# Tuning a minibinder against myosin-2 essential light chain

The target, myosin-2 essential light chain from Protostomia: MAAFTEDQIIDFQEAFSIFDQKGDGKIQVTQIGDVLRALGQNPTEADVKRLSHQHRPEERISFEVFLPIMQSISRQRPVDTADDFIEGLRHFDKDGNGYISSAELRHLLTHLGEKLSDDEVEALLAGQEDSQGNVNYEEFVRNVLQG

The starting 94-residue minibinder: SEEEELVRELEARLPVFYFIARIKMRGAGERDRRRARIFFNTARVLLETGELNEEMLEKIIRVGNSSEGLSEAFKRFMRSLREALEAIIRRLNQ

Predicted structure:
């Protein structure tokens, strides 16, 4: 059991409300898994069935009913763990030595998705580049995620 | 189907968006980072379930911007999320 702070409960209720398509303060029982995943949980299919079994599929449940369901699940798997991002960057480490060039990293950060600005990239790379222009990407990712 | 392939392509782009968003949120407080993760995951779940549309986009943005005292970092995140989701929805409507 982890007690949620008042701010956490407010944030959870905000997300819950997005799934409330009728605007009646409730979600369908079939949405329990979706809301748990939106809130950072990683329930198995069996977990969702177990958490839902006391309710009819067409039933709608309030946040007051949902919150204990969320509290009862002990697993938490953050989507954005350092390992996931490190593995992604490892694809660019040609030599397998734990480093990528700052030029390659800059290219990645300015050309993928919603690109970072040059100023943002310079700020992130400050102090991360060695004398040979290489970056330890594991340290880079961990520094970014610590924040 | 073609729609299923498009959704998978769009789902593959979200991890890149979020990594960049985490970089942009580097100096943000814990609550801002938690809220960003929650709204990102909400969008991802809605895309995966086929429920992401213009109505749901506006709802995500409205809820995310409803709190007082939002940090500039979080406001930037929500603007970036809107732009990403608008692009996704446009692709799905083609």
């Amino acid at each position: 059991m982890a007690a949620f702070t008042e701010d956490q409960i407010i944030d959870f209720q905000e997300a819950f409300s997005i799934f409330d398509q009728k605007g009646d303060g409730k979600i369908q029982v079939t949405q329990i898994g979706d809301v748990l995943r939106a809130l950072g949980q990683n329930p198995t299919e069996a977990d969702v069935k177990r958490l839902s079994h006391q309710h009819r599929p067409e039933e709608r449940i309030s946040f007051e009913v949902f919150l204990p369901i969320m509290q009862s699940i002990s697993r938490q798997r953050p989507v954005d763990t350092a390992d996931d991002f490190i593995e992604g960057l490892r694809h660019f480490d040609k030599d397998g030595n734990g480093y990528i060039s700052s030029a390659e990293l800059r290219h990645l950060l300015t050309h993928l998705g919603e690109k970072l600005s040059d100023d943002e990239v310079e700020a992130l790379l400050a102090g991360q580049e060695d004398s040979q222009g290489n970056v330890n990407y594991e340290e880079f990712v961990r520094n970014v995620l610590q924040g | 189907s073609e729609e299923e392939e498009l959704v998978r392509e769009l789902e593959a782009r979200l991890p890149v968006f979020y990594f960049i968003a985490r970089i942009k949120m580097r100096g943000a407080g814990e609550r801002d980072r938690r809220r960003a993760r929650i709204f990102f995951n909400t969008a991802r779940v809605l895309l995966e379930t086929g429920e992401l549309n213009e109505e749901m986009l506006e709802k995500i943005i409205r809820v995310g911007n409803s709190s007082e005292g939002l940090s500039e970092a979080f406001k930037r995140f929500m603007r970036s999320l809107r732009e990403a989701l608008e692009a996704i929805i446009r692709r799905l409507n083609q």

The site had two parts. Binder helix 1 lay against a hydrophobic surface that included target Phe85, Leu112 and Phe140. Helices 2 and 3 covered target Ile18 and Phe19, beside the acidic Asp7, Asp11 and Glu14.

None of these binders was made or tested; all structures and binding effects are predictions. Each candidate was built on the best design so far, the baseline, and compared with it. Mutations always refer to the binder.

## 1. Leucine in place of Ile23, threonine in place of Lys24

Predicted affinity was essentially unchanged. Leu23 kept target Val144 but let go of Leu116 and Leu124, and the short Thr24 also lost target Leu116. Binder Arg76 gained a contact with target Glu114, which may have compensated.

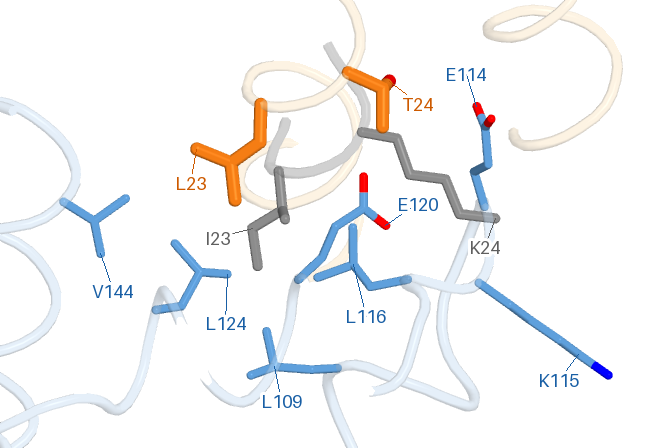
Leu23 and Thr24 near target Leu116 and Val144, with old side chains gray, new ones orange and target residues blue. In every panel, a dashed line is a polar contact in that particular model; the description keeps to bonds found in a majority of the models.

## 2. Arginine in place of Lys24

This candidate was predicted to bind about as well as the baseline. Arginine traded packing against target Leu116 for a salt bridge to Glu120 and hydrogen bonds to the backbone of Glu114 and Lys115, apparently an even exchange.

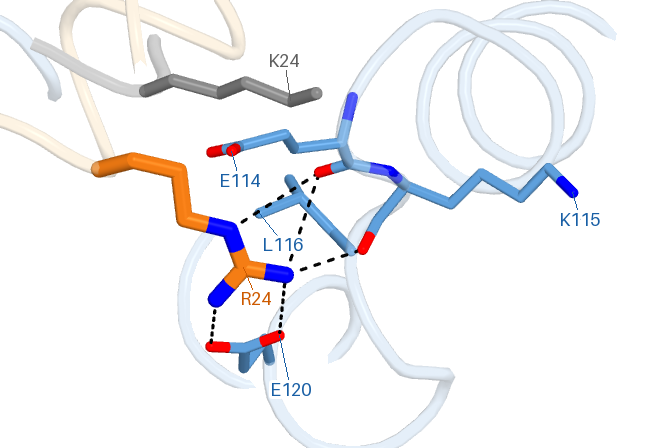
Arg24 with target Glu114, Lys115, Leu116 and Glu120.

## 3. Methionine in place of Arg26

The prediction hardly moved. The loop arginine had rested against the target's terminal Gly147, which methionine only grazed, suggesting that this contact contributed little.

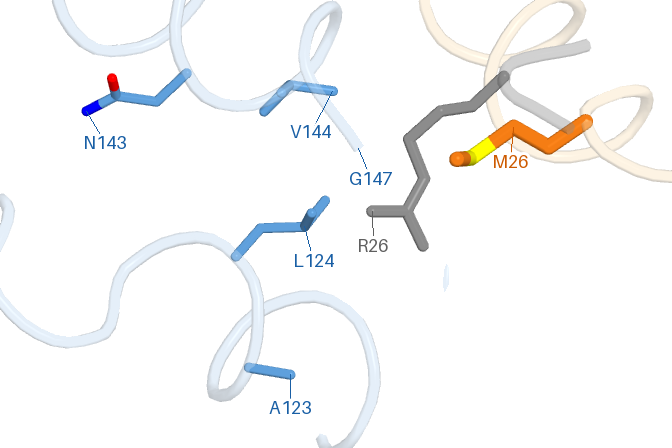
Met26 near target Val144 and Gly147.

## 4. Alanine in place of Arg35

Predicted binding held steady, although salt bridges to target Asp11 and Glu14 disappeared. Exposed charge pairs often add little because water competes for both partners.

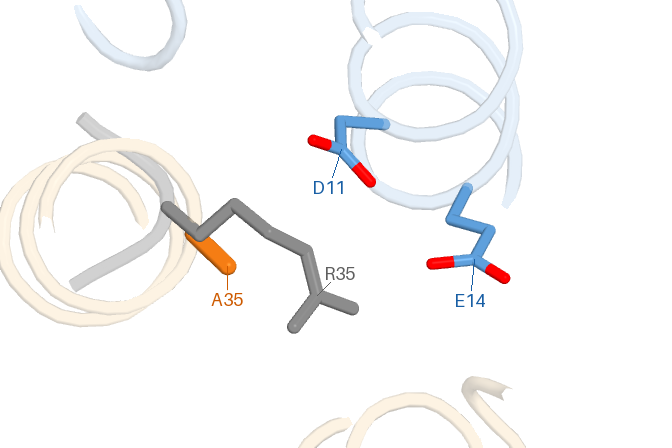
Ala35 with target Asp11 and Glu14.

## 5. Isoleucine in place of both Pro15 and Val16

The pair was predicted to bind better and became the baseline. Proline had only brushed target Phe85, whereas Ile15 packed against it and Gly88. Valine had met target Leu112, while Ile16 also reached Leu89, Phe92 and Leu108. Fuller coverage of this hydrophobic surface probably helped, though this candidate could not separate the two mutations.

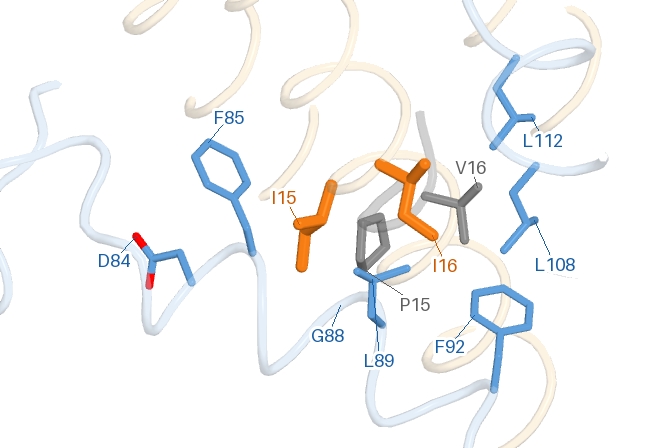
Ile15 and Ile16 among target Phe85, Leu89, Phe92, Leu108 and Leu112.

## 6. Arginine in place of Thr49

There was no clear predicted gain or loss. Arginine formed a salt bridge with target Asp34, which threonine had scarcely reached, but also approached the positive target Arg37. Attraction and repulsion may have cancelled.

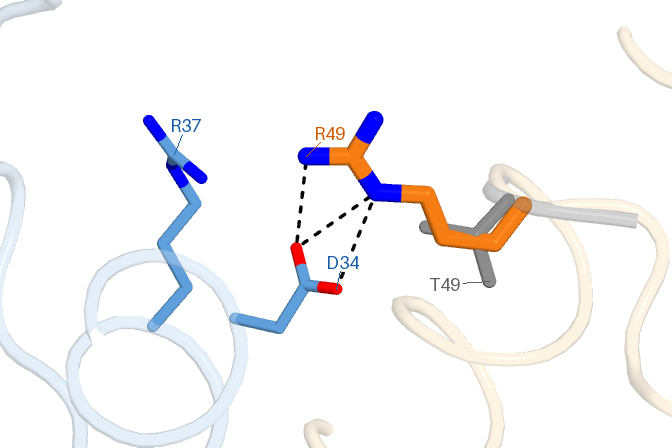
Arg49 with target Asp34 and Arg37.

## 7. Aspartate in place of Glu5, alanine in place of Ile15

Predicted affinity stayed level, so the baseline kept Glu5 and Ile15. Asp5 lost a faint contact with target His91, and Ala15 merely skimmed target Phe85 and Gly88. That Ile15's packing could go so cheaply points to Ile16 as the likelier source of the earlier gain.

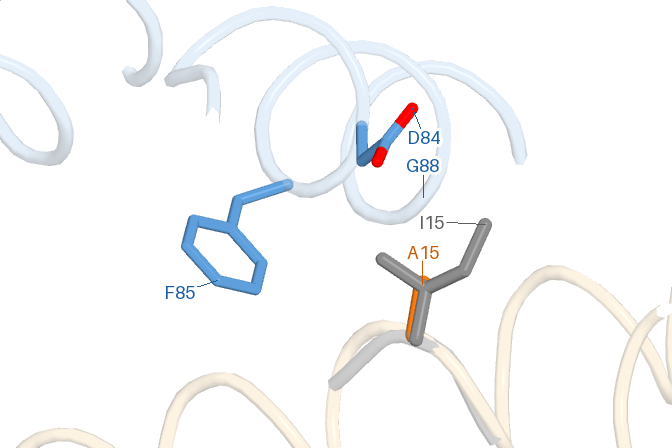
Ala15 near target Asp84, Phe85 and Gly88.

## 8. Glutamine in place of Phe19

Predicted affinity was lower. The binder's ring had nestled among target Phe85, Leu109, Phe140, Val141 and Val144, and glutamine retained only Phe85. Binder Ile15 and Tyr18 lost their hold on that residue too. A polar amide probably could neither fill this pocket nor replace its hydrogen bonds to water.

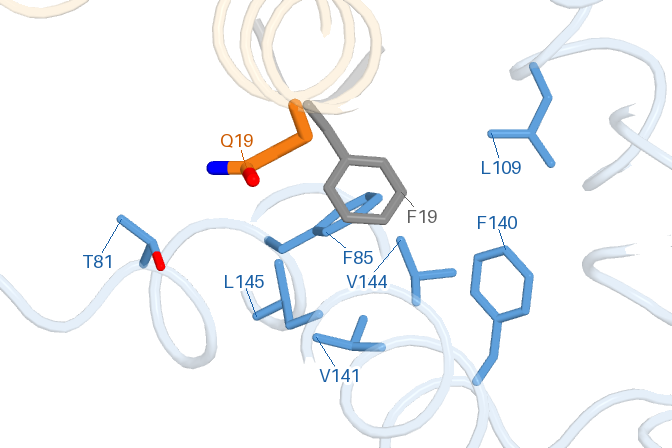
Gln19 with target Phe85, Leu109, Phe140, Val141 and Val144.

## 9. Leucine in place of Thr42

The result was a predicted tie. Leucine kept target Ile18 and Phe19 and added Ala15 and Ala38, but binder Phe39 and Met56 both lost contact with target Ile18. The extra bulk seems to have redistributed packing without improving it.

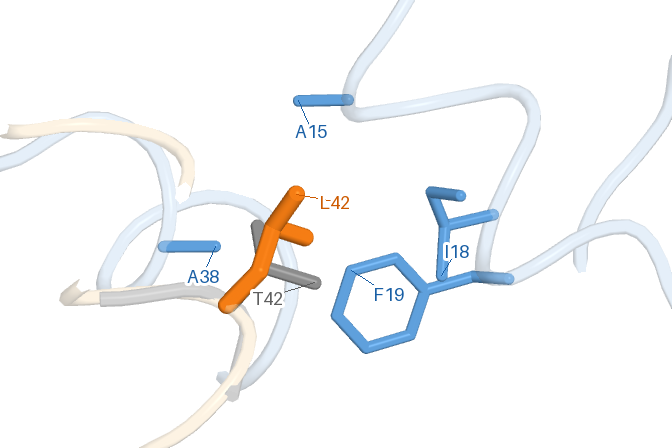
Leu42 among target Ala15, Ile18, Phe19 and Ala38.

## 10. Asparagine in place of Ile23

This mutation brought a predicted loss. Isoleucine had packed against target Leu116 and Val144, while asparagine made only glancing contact with Leu124 and Val144. Binder Phe19 and Ile20 also lost some packing. Since leucine was tolerated in candidate 1, hydrophobic character probably mattered more here than exact shape.

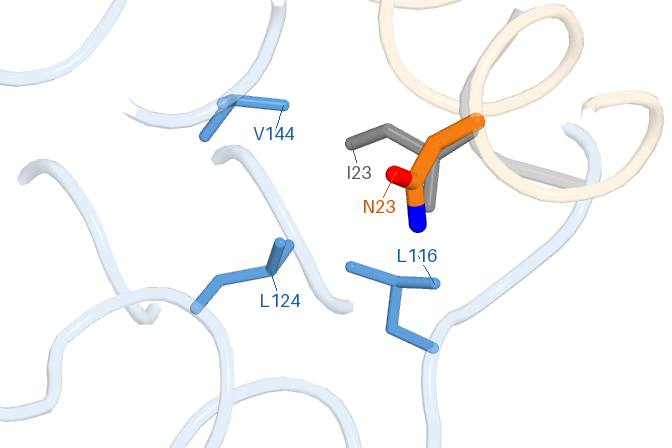
Asn23 near target Leu116, Leu124 and Val144.

## 11. Tryptophan in place of Arg34

Binding was predicted to be much the same. Arginine's contact with target Gln8 and salt bridge to Asp11 gave way to tryptophan lying against Asp11. As in candidate 4, one arginine facing this acidic patch appeared dispensable.

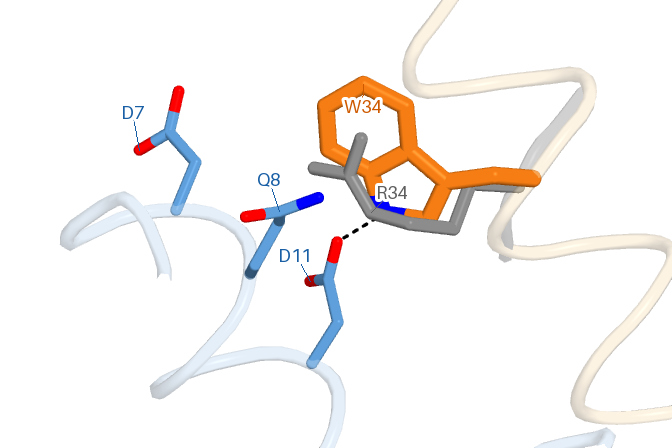
Trp34 with target Asp7, Gln8 and Asp11.

## 12. Tryptophan in place of Phe17, tyrosine in place of Met56

This candidate was predicted to bind worse. Trp17 touched target Gly113 as before, and Tyr56 kept target Ile18 while adding a hydrogen bond to Gln21. Elsewhere, some contacts formed while others, to target Asp11, Gly113 and Leu145, broke. These shifts do not clearly explain the loss, and neither mutation can be blamed alone.

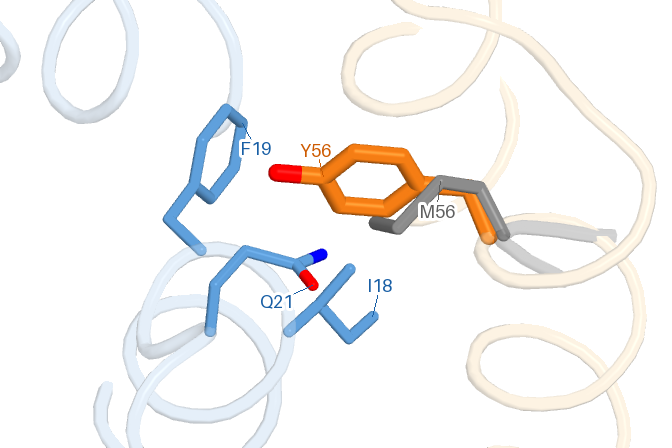
Tyr56 with target Ile18, Phe19 and Gln21.

## 13. Glutamine in place of Arg13

Little changed in predicted affinity. Arginine had lightly touched target Phe92, Leu108 and Leu112, and glutamine remained at the fringe of Phe92 and Leu112, so there was probably little to lose.

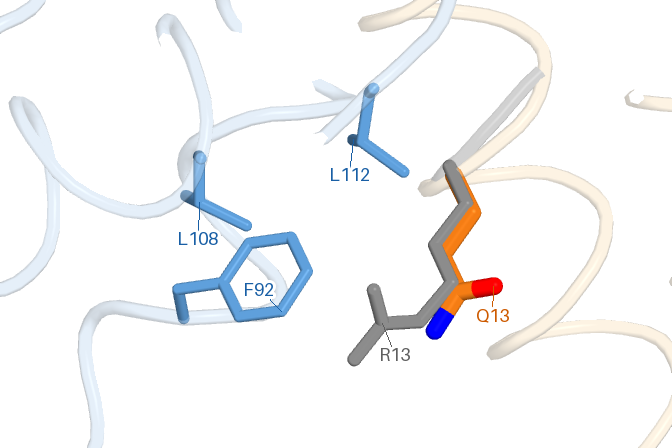
Gln13 near target Phe92, Leu108 and Leu112.

## 14. Tyrosine in place of Phe77

The added hydroxyl was predicted to be neutral for binding. From helix 4, either ring only just reached target Glu114.

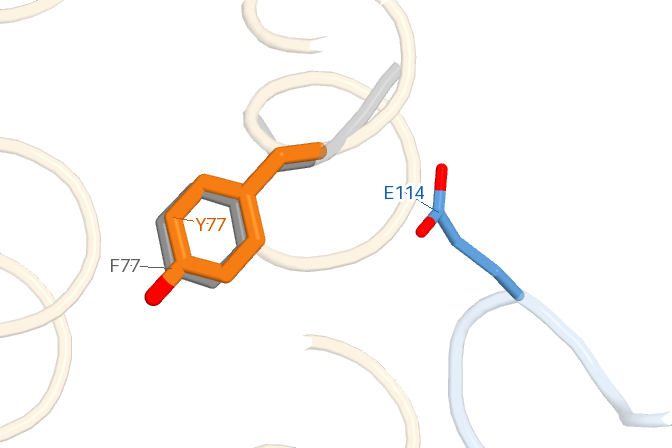
Tyr77 near target Glu114.

## 15. Arginine in place of Glu68

Predicted affinity was higher, and this candidate became the baseline. Neither loop residue made a lasting target contact. Elsewhere, binder Arg13, Ile15 and Ile20 gained packing while Ala12, Phe19 and Arg22 lost some, leaving no clear explanation. The charge reversal may have suited the acidic target at longer range.

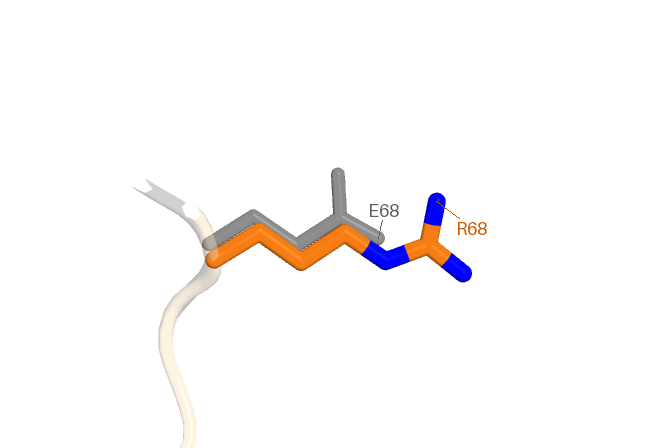
Arg68, with no target residue close enough to be drawn.

## 16. Tyrosine in place of Arg44

The outcome was a predicted loss, so Arg44 stayed. Arginine had hydrogen-bonded to the backbone of target Asp84, whereas tyrosine found no stable partner on the target. Losing that bond, the positive charge or both may have been responsible.

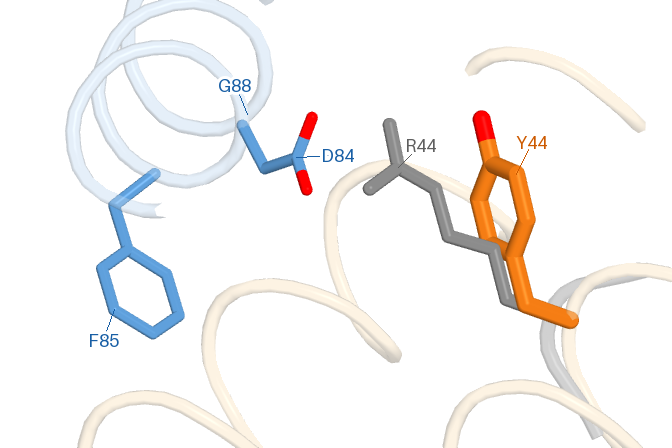
Tyr44 with target Asp84, Phe85 and Gly88.

## The final design

Candidate 15 was the best overall, carrying isoleucine in place of Pro15 and Val16, and arginine in place of Glu68. It was predicted to bind far better than the starting design, with a confidently modelled interface.

Its sequence: SEEEELVRELEARLIIFYFIARIKMRGAGERDRRRARIFFNTARVLLETGELNEEMLEKIIRVGNSSRGLSEAFKRFMRSLREALEAIIRRLNQ

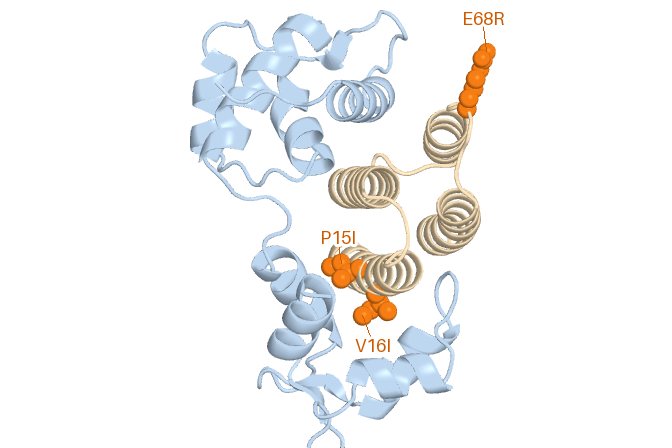
The final complex, with the target pale blue, the binder pale orange and the mutated side chains as orange spheres.

## What this target wants from a binder

The predictions favor a well-filled hydrophobic face on binder helix 1: isoleucine at 16 against target Leu89, Phe92, Leu108 and Leu112, phenylalanine at 19 against target Phe85 and Phe140, and isoleucine or leucine at 23. Binder position 15 accepted either isoleucine or alanine. Helices 2 and 3 covered target Ile18 and Phe19, where larger side chains brought no predicted gain.

Among charged binder residues, the predictions favor arginine at 44, within reach of the target backbone, and arginine over glutamate at 68. Adding or removing individual surface salt bridges made little difference. The changes to avoid are polar amides at binder positions 19 and 23, tyrosine at 44, and the combination of Trp17 with Tyr56.